A nanobody against the helix and strand face of PurS

The binder covers a patch of the target where a helix rich in charged residues runs beside a largely hydrophobic β-strand. The target is PurS, a subunit of phosphoribosylformylglycinamidine synthase from Pyrodictiaceae, and the binder is a 120-residue nanobody. All structures here are computed, and every verdict on binding comes from calculation rather than experiment.

Target sequence: MQIHKVELVVLYKRSARDPEGETIARELMKMGINAVKSVRVGKIFVFEVEAESREDAITIVRDLAEKVRLFNPIVHEAWVNTSCLE

Starting nanobody: QVQLQESGGGLVQPGGSLRLSCAASGSVSDRNIMGWYRQTPGNQRELVATIDTGGSTNYADSLKGRFTISRENAENTVYLQMNSLKPEDTAIYYCKYYDLWVRGGEPDYWGQGTQVTVSS

Modelled complex:
């Protein structure tokens, strides 16, 4: 058994309102920064998972994210972020 | 719903090479992991290699250096290059696909398996 780092990313769906992102985008325009076309704000959950393999750890996080409702699927999208640079 | 089509297995002499292919079709997501597992009679399937859509790879420690996984995202196809093959590499090799999106209810998908036999 080893400890694996697994990241879960949660963002507002593109079709949903993102109040924090919208506020940041408005402030950037007020500052004259027009190159930024949009801002999306979300969360990254960093899990340390005791598992037999990296594959098992990824599956554990994907399954628990749905079951314990770490996000609202009506307005959010979520995915497991994988990295080989641990 | 995802379908996996494997190819490239066969009989090869020790020291030889084979290249396995697995093409995914259907509702293939833009964030997934594909890879290869192998199984010998009486044993559980064991990891060979995986690769995600971003190109991050993971190998069984004992196979690193001899086996290389790669993918072509435009065709949703993964390849396993197997070099310096040994008789202990004889197994059924299974392609696996699973989605990294949290969508609920999506199963992992397995191919039918392709036999690799290494013998003189």
């Amino acid at each position: 058994m080893q400890i694996h780092k697994v990241e879960l990313v949660v963002l507002y769906k593109r079709s949903a309102r993102d109040p924090e992102g919208e506020t940041i985008a408005r402030e950037l325009m007020k500052m004259g920064i027009n190159a930024v076309k949009s801002v999306r704000v979300g969360k990254i959950f960093v899990f340390e998972v005791e598992a037999e393999s990296r594959e098992d750890a990824i599956t554990i996080v994907r399954d628990l994210a749905e079951k314990v409702r770490l996000f609202n699927p009506i307005v959010h999208e979520a995915w497991v972020n994988t990295s080989c640079l641990e | 719903q995802v379908q996996l089509q494997e190819s490239g297995g066969g009989l090869v002499q020790p020291g030889g090479s084979l290249r396995l292919s697995c093409a995914a079709s259907g509702s293939v997501s833009d964030r997934n992991i594909m890879g290869w597992y192998r199984q010998t009679p009486g044993n559980q399937r064991e990891l060979v290699a995986t690769i995600d859509t971003g190109g991050s790879t993971n190998y069984a420690d004992s196979l690193k250096g001899r086996f290389t996984i790669s993918r072509e995202n435009a065709e949703n196809t993964v390849y396993l290059q197997m070099n310096s093959l040994k008789p202990e590499d004889t197994a059924i090799y299974y392609c696996k696909y699973y989605d990294l999106w949290v969508r609920g209810g999506e199963p992992d998908y397995w191919g039918q398996g392709t036999q690799v036999t290494v013998s003189s």

Residues are numbered sequentially along each chain, without an antibody numbering scheme. The target's helix spans roughly Arg54 to Glu66, and its strand runs from Glu77 to Val80, with Thr82 just beyond.

At the start, the binder's CDR3 lies along that strand, where Leu100 and Val102 form backbone hydrogen bonds with the target's Val80 and Ala78. Binder Asp108 makes a salt bridge to target Arg62. From CDR2, Thr50 and Asp52 hydrogen bond to the target's Glu55 and Thr82, and from CDR1, Arg31 rests on the target's Trp79. Each mutant carries one or more replacements in the binder and is compared with the template, meaning the best design up to that point.

Mutant 1. With Tyr98 to Leu in CDR3, predicted affinity for the target is higher than that of the starting design. The tyrosine only grazes the target's Glu55, Ile58 and Arg62, whereas leucine settles against Arg62, and binder Val102 gains contact with target Trp79. A smaller aliphatic side chain may fit more easily against the helix. This mutant becomes the template.

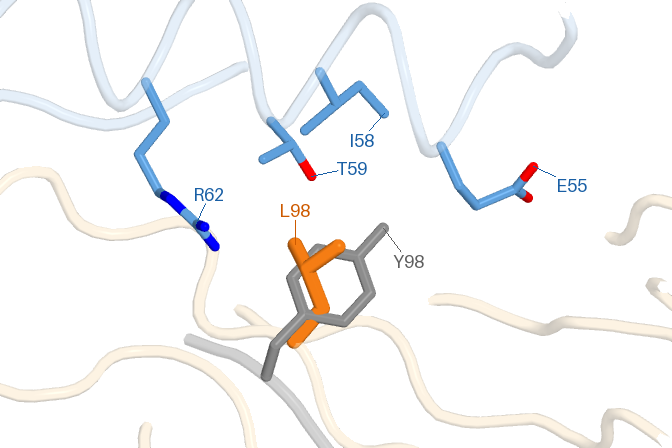
Tyr98 to Leu beside Glu55, Ile58, Thr59 and Arg62, with the old side chain gray, the new one orange and target residues blue. Each close-up shows one of several predicted models, with close polar atoms joined by dashes; a bond that most other predictions lack is treated as absent in the text.

Mutant 2. Pro107 to Val, in CDR3, is in a word worse, and predicted to be so by a wide margin. The proline lies against target Arg62, but with valine no reliable complex is modelled. Proline may help hold the loop's shape, although there are no new contacts from which to judge. The template stays.

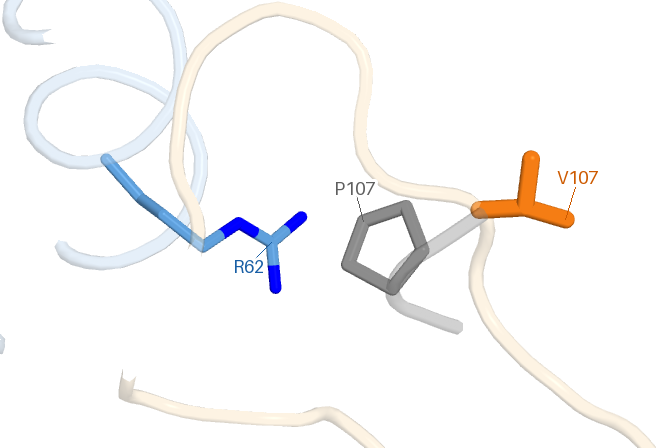
Pro107 to Val near target Arg62, overlaid on the template's pose.

Mutant 3. Ser56 to Asn, Asp99 to Asn and Gly104 to Ala, placed together in the template, shift predicted binding favorably. In CDR2, Asn56 brushes the target's Thr82 and Ser83, where serine has no lasting contact. In CDR3, Asn99 preserves the backbone hydrogen bond to target Arg62, and Ala104 turns a glancing contact with target Glu66 into real packing. Binder Ile33 loses target Thr82, and Val102 loses Arg62 and Trp79. The added methyl at 104 may help, but no replacement is isolated. All three carry forward.

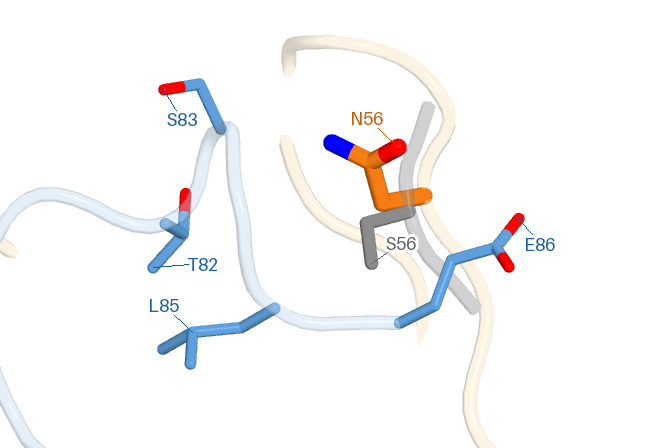
Ser56 to Asn near the target's Thr82, Ser83, Leu85 and Glu86.

Mutant 4. Should Thr57 to His and Asp108 to Gln be made, recognition of the target is expected to deteriorate. Position 57 in CDR2 stays clear of the target with either residue. Gln108 trades the salt bridge with target Arg62 for a hydrogen bond to Thr59, while binder Val102 and Ala104 both leave target Glu66. Losing the charge pair is the likelier cause, though it is not tested alone. Neither replacement is kept.

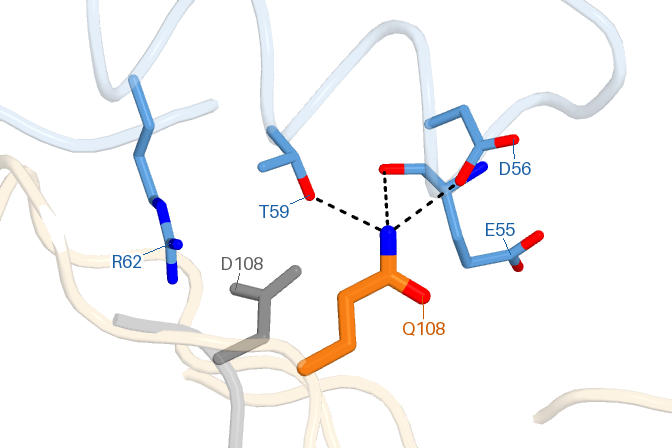
Asp108 to Gln with the target's Glu55, Asp56, Thr59 and Arg62.

Mutant 5. The variant carrying Asp52 to Lys, Asn56 to His and Ala104 to Val has a far lower predicted affinity than the template, and no dependable placement on the target. In the template, Asp52 hydrogen bonds to target Thr82, Asn56 skims the same region, and Ala104 meets target Glu66. Charge reversal at 52 or crowding at 104 could be responsible, but the effects cannot be separated.

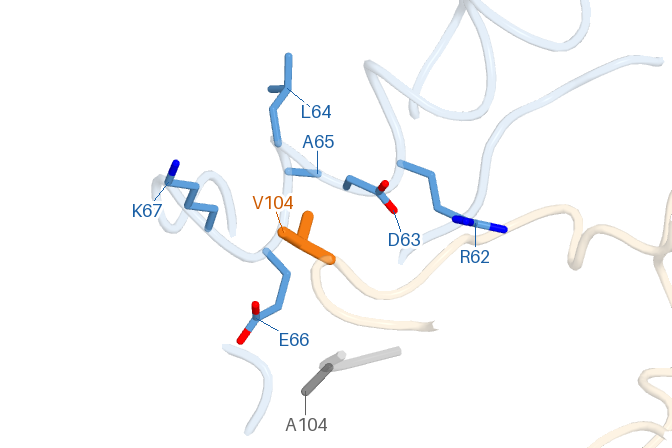
Ala104 to Val, overlaid on the template's pose, beside target residues Arg62 through Lys67.

Mutant 6. For Asn99 to Glu, Leu100 to Ala and Trp101 to Asn, all in CDR3, the computed verdict is worse. The backbone hydrogen bonds from 99 and 100 survive. However, Ala100 gives up leucine's packing against the target's Val80 and Thr82, and Asn101 makes only faint contacts where tryptophan covers the target's Glu77 and Trp79. New contacts from binder Ile33, Asn58 and Leu98 apparently cannot make up for the lost hydrophobic cover. The template stays.

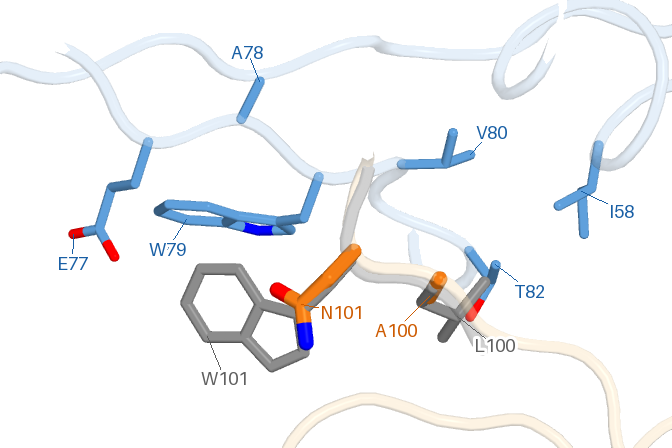
Leu100 to Ala and Trp101 to Asn with the target's Ile58, Glu77, Ala78, Trp79, Val80 and Thr82.

Mutant 7. Leu100 to Thr, introduced alone, leaves predicted binding about where it was. Threonine retains the backbone pairing with target Val80 and the contact with Thr82, but no longer packs against Val80. Binder Ile33 and Asp52 gain contact with target Thr82, which may compensate. The position tolerates a smaller, more polar residue, though the template keeps leucine.

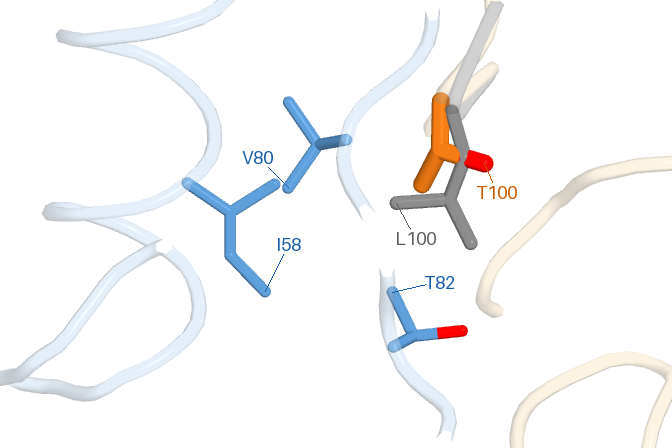
Leu100 to Thr beside the target's Ile58, Val80 and Thr82.

Mutant 8. If Leu98 to Tyr restores the starting residue, modelled recognition deteriorates. Leucine in this template rests on target Ile58, and tyrosine reaches both Ile58 and Arg62, so the contacts do not explain the decline. The result does agree with mutant 1: leucine is preferred to tyrosine in both backgrounds, and it stays.

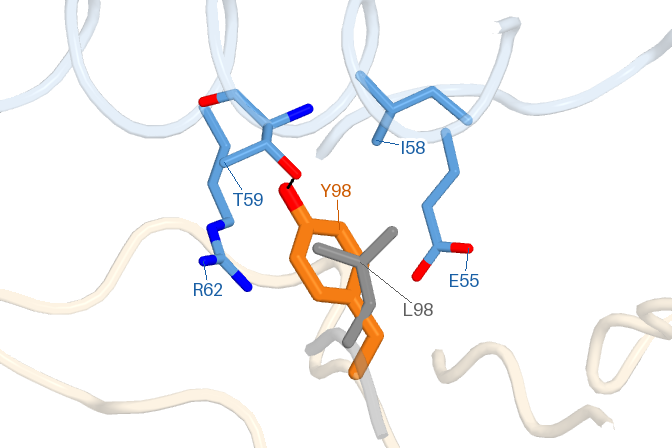
Leu98 to Tyr against the target's Glu55, Ile58, Thr59 and Arg62.

Mutant 9. With Thr50 to Tyr, Leu100 to Phe and Val102 to Ile, expected affinity is much lower than the template's, and no convincing complex emerges. Each replacement enlarges a residue already in close contact: Thr50 with target Glu55, Leu100 with Val80 and Thr82, and Val102 with Ala65, Glu66, Phe71 and Ala78. Crowding is a reasonable inference, though it cannot be assigned to one site.

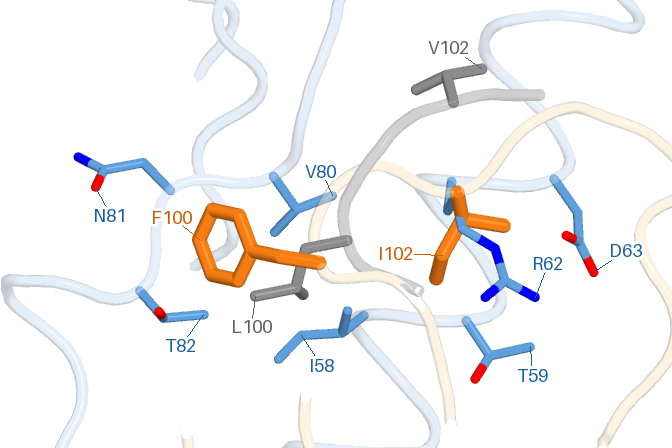
Val102 to Ile and Leu100 to Phe, overlaid on the template's pose, near the target's Ile58, Thr59, Arg62, Asp63, Val80, Asn81 and Thr82.

Mutant 10. Taken together, Arg31 to Asp, Asn99 to Asp and Ala104 to Gly rate far worse in the prediction, with no trustworthy pose. The template uses these positions to reach the target's Trp79, Arg62 and Glu66, respectively. Asp99 and Gly104 are both present in mutant 1, which does dock, so suspicion falls on position 31. Arginine can lay its long, cationic side chain over an indole ring, which aspartate cannot imitate.

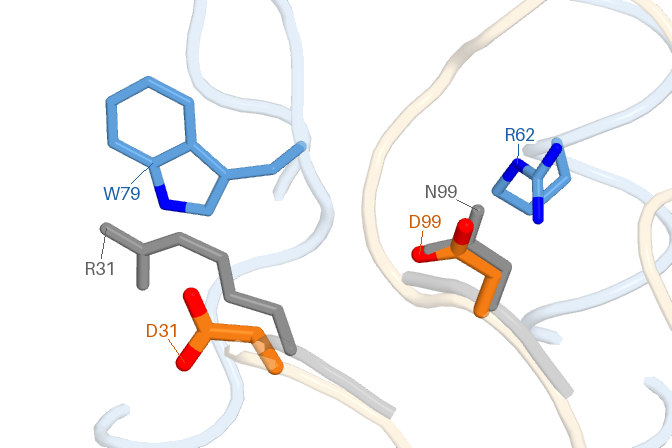
Arg31 to Asp and Asn99 to Asp with the target's Arg62 and Trp79.

Mutant 11. Thr57 to Ile, placed in the template's CDR2, leaves computed binding essentially unchanged. Neither side chain makes a persistent contact with the target, so the extra hydrophobic surface presumably has nothing to bury itself against. Threonine is retained.

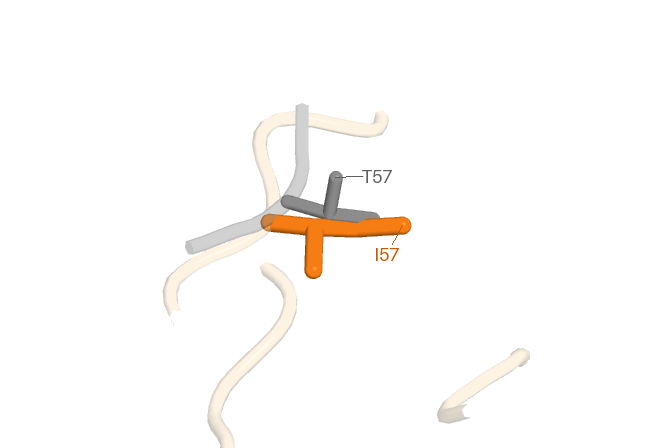
Thr57 to Ile, with no target residue near enough to be drawn.

Mutant 12. Should Leu100 to Ile be made, recognition is predicted to weaken. Isoleucine keeps the backbone pairing and the contact with target Thr82 but loses side-chain packing against Val80, while binder Val102 gains target Arg62. Threonine loses the same packing and is also β-branched, yet is neutral, so neither feature alone explains this result. Leucine stays.

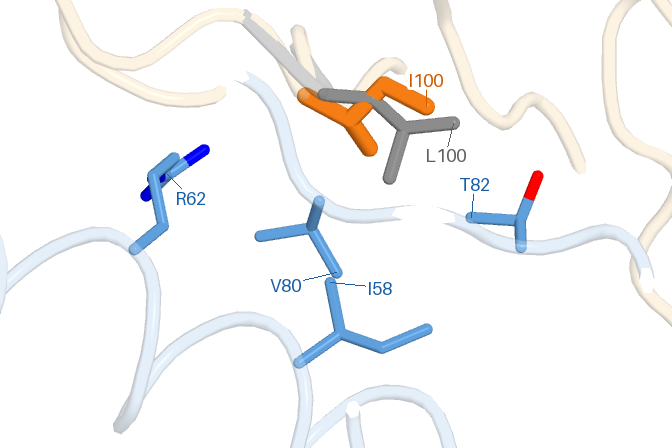
Leu100 to Ile beside the target's Ile58, Arg62, Val80 and Thr82.

Mutant 13. The variant with Leu98 to Ala and Val102 to Pro has far lower modelled affinity and cannot be placed on the target with confidence. Alanine is probably too short to reach target Ile58 as leucine does. Proline lacks an amide hydrogen and restricts the backbone, so it may disrupt the pairing that Val102 makes with target Ala78. Either replacement could contribute.

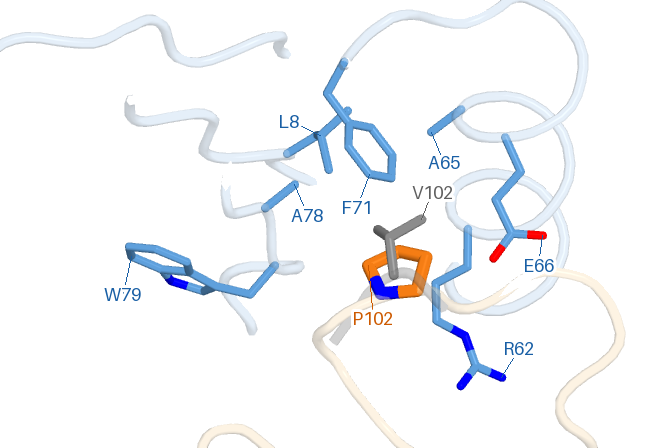
Val102 to Pro among the target's Leu8, Arg62, Ala65, Glu66, Phe71, Ala78 and Trp79.

Mutant 14. Arg31 to Ser, Leu98 to Phe and Leu100 to Met sum up as much worse in the calculation, which finds no credible binding pose. Serine is unlikely to cover target Trp79 as arginine does. Phenylalanine brings a ring back to the site over target Ile58, and methionine alters the side chain against target Val80 and Thr82. The individual costs are unresolved, and the template stays.

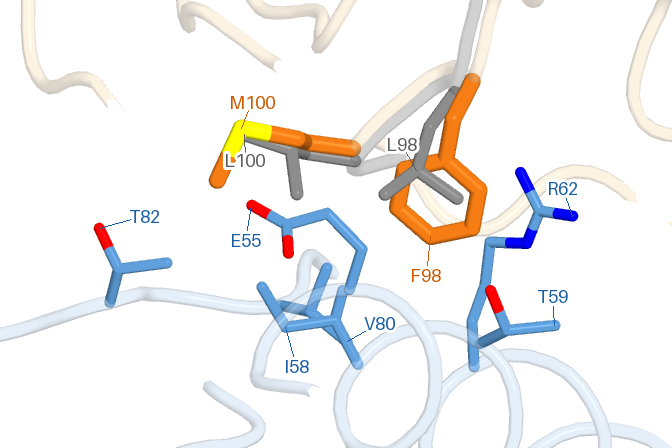
Leu100 to Met and Leu98 to Phe near the target's Glu55, Ile58, Thr59, Arg62, Val80 and Thr82.

Mutant 15. Asp52 to Glu, Leu100 to Met and Val102 to Phe, placed in the template, shift predicted binding sharply for the worse. Glu52 keeps the hydrogen bond to target Thr82 and adds a salt bridge to Arg54, and the backbone pairing with the strand holds. Yet Met100 loses target Thr82, Phe102 loses Ala65, and binder Ala104 leaves Glu66. The ring may be too large for the valine's niche, nudging CDR3 off the helix. The new salt bridge does not rescue the combination.

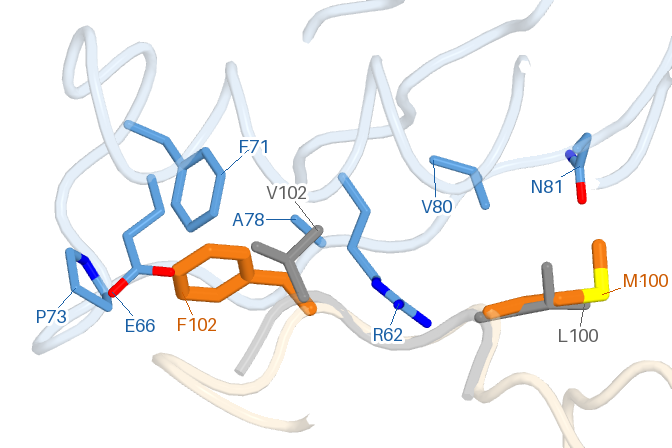
Val102 to Phe and Leu100 to Met with the target's Arg62, Glu66, Phe71, Pro73, Ala78, Val80 and Asn81.

Mutant 16. With Asn56 to Ser and Pro107 to Thr, recognition is expected to improve. Ser56 gives up a faint contact with the target's Thr82 and Ser83, and Thr107, like proline in this template, just brushes target Arg62. The gains lie elsewhere: binder Glu106 now rests against Arg62 and Leu98 against Glu55, although Ala104 loses Glu66. CDR3 may have resettled slightly, but neither replacement is isolated. Proline is evidently dispensable here, and the contacts do not explain why similarly shaped valine fares so poorly in mutant 2. This mutant becomes the template.

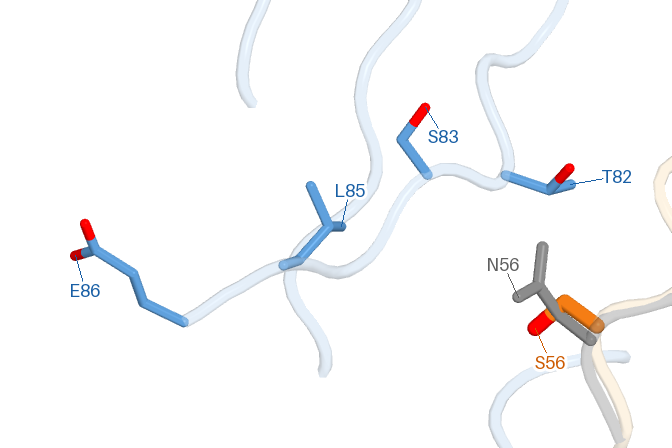
Asn56 to Ser near the target's Thr82, Ser83, Leu85 and Glu86.

Mutant 17. For Arg31 to Tyr, Leu98 to Ile and Asp108 to Tyr, predicted affinity is far below that of the new template. Tyr31 still covers target Trp79 and adds hydrogen bonds to Val80 and Thr82, and binder Trp101 gains a backbone hydrogen bond to Arg62. But Ile98 only grazes the helix, and Tyr108 merely leans on target Thr59, forfeiting the hydrogen bond there and the salt bridge to Arg62. Binder Val102 loses Ala65 and Glu66, and Glu106 loses Arg62. The weaker hold on the helix seems to outweigh the gains on the strand.

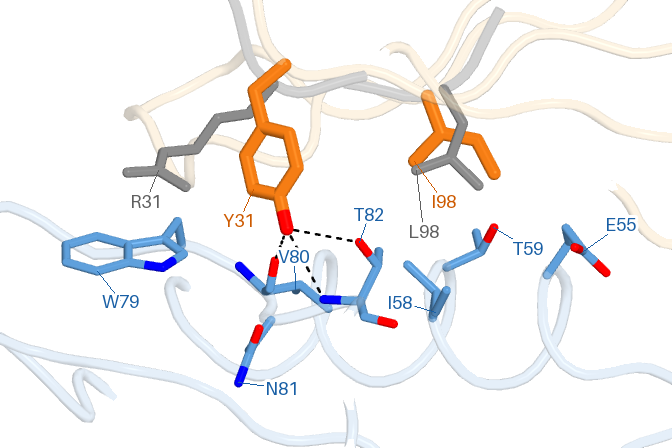
Arg31 to Tyr and Leu98 to Ile with the target's Glu55, Ile58, Thr59, Trp79, Val80, Asn81 and Thr82.

Mutant 18. Val102 to Ile, on its own, is computed to be worse. Isoleucine keeps the backbone pairing with target Ala78 and reaches Leu8 and Trp79, but it loses Ala65, and binder Glu106 loses target Arg62. Even one extra carbon appears to alter how the loop sits, suggesting a niche well matched to valine. The template stays.

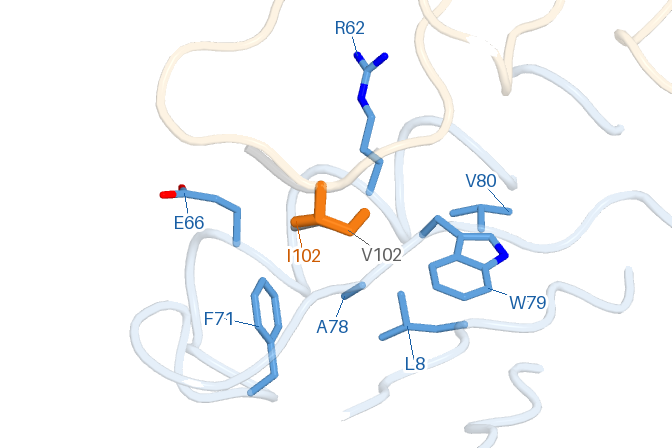
Val102 to Ile among the target's Leu8, Arg62, Glu66, Phe71, Ala78, Trp79 and Val80.

The best design overall is mutant 16. It differs from the start by Tyr98 to Leu, Asp99 to Asn, Gly104 to Ala and Pro107 to Thr, all in CDR3. Its interface is modelled with confidence, and it is predicted to bind far better than the starting nanobody.

Final sequence: QVQLQESGGGLVQPGGSLRLSCAASGSVSDRNIMGWYRQTPGNQRELVATIDTGGSTNYADSLKGRFTISRENAENTVYLQMNSLKPEDTAIYYCKYLNLWVRAGETDYWGQGTQVTVSS

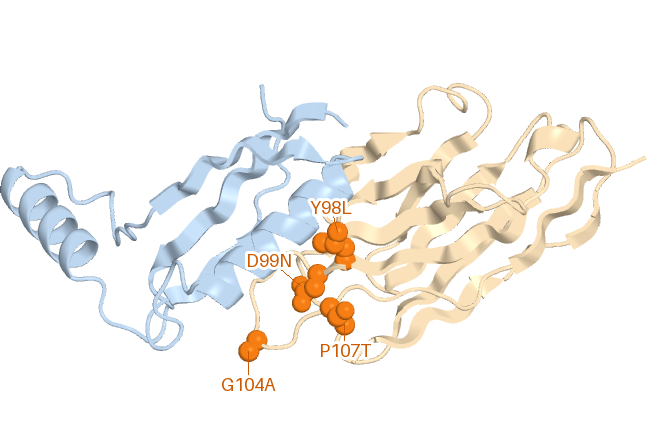
The whole final complex, with the target pale blue, the binder pale orange and side chains that differ from the start as orange spheres.

The predictions favor a binder that pairs with this target's strand while holding its helix. Binder positions 100 and 102 supply the backbone pairing with target Val80 and Ala78. Position 102 prefers valine, tucked among the target's Arg62, Ala65, Glu66, Phe71 and Ala78, and position 100 suits leucine or threonine. The best design covers target Trp79 with the large side chains of Trp101 and Arg31, although neither is tested alone.

On the helix, the predictions favor leucine at 98, against target Glu55 and Ile58, and an acidic residue at 108 to pair with Arg62. That arginine also meets the backbone of binder Asn99 and lies against Glu106. From CDR2, the small polar residues Thr50 and Asn58 hydrogen bond to target Glu55, and Asp52 to Thr82, while position 57 offers no apparent gain.

The single replacements argue against tyrosine at 98, isoleucine at 100 or 102, and valine at 107. The combined ones suggest avoiding rings or proline at 102, short residues at 31 or 101, and loss of the charge at 108. Throughout, additional contacts count for little in the predictions when they come at the expense of CDR3's fit against the helix.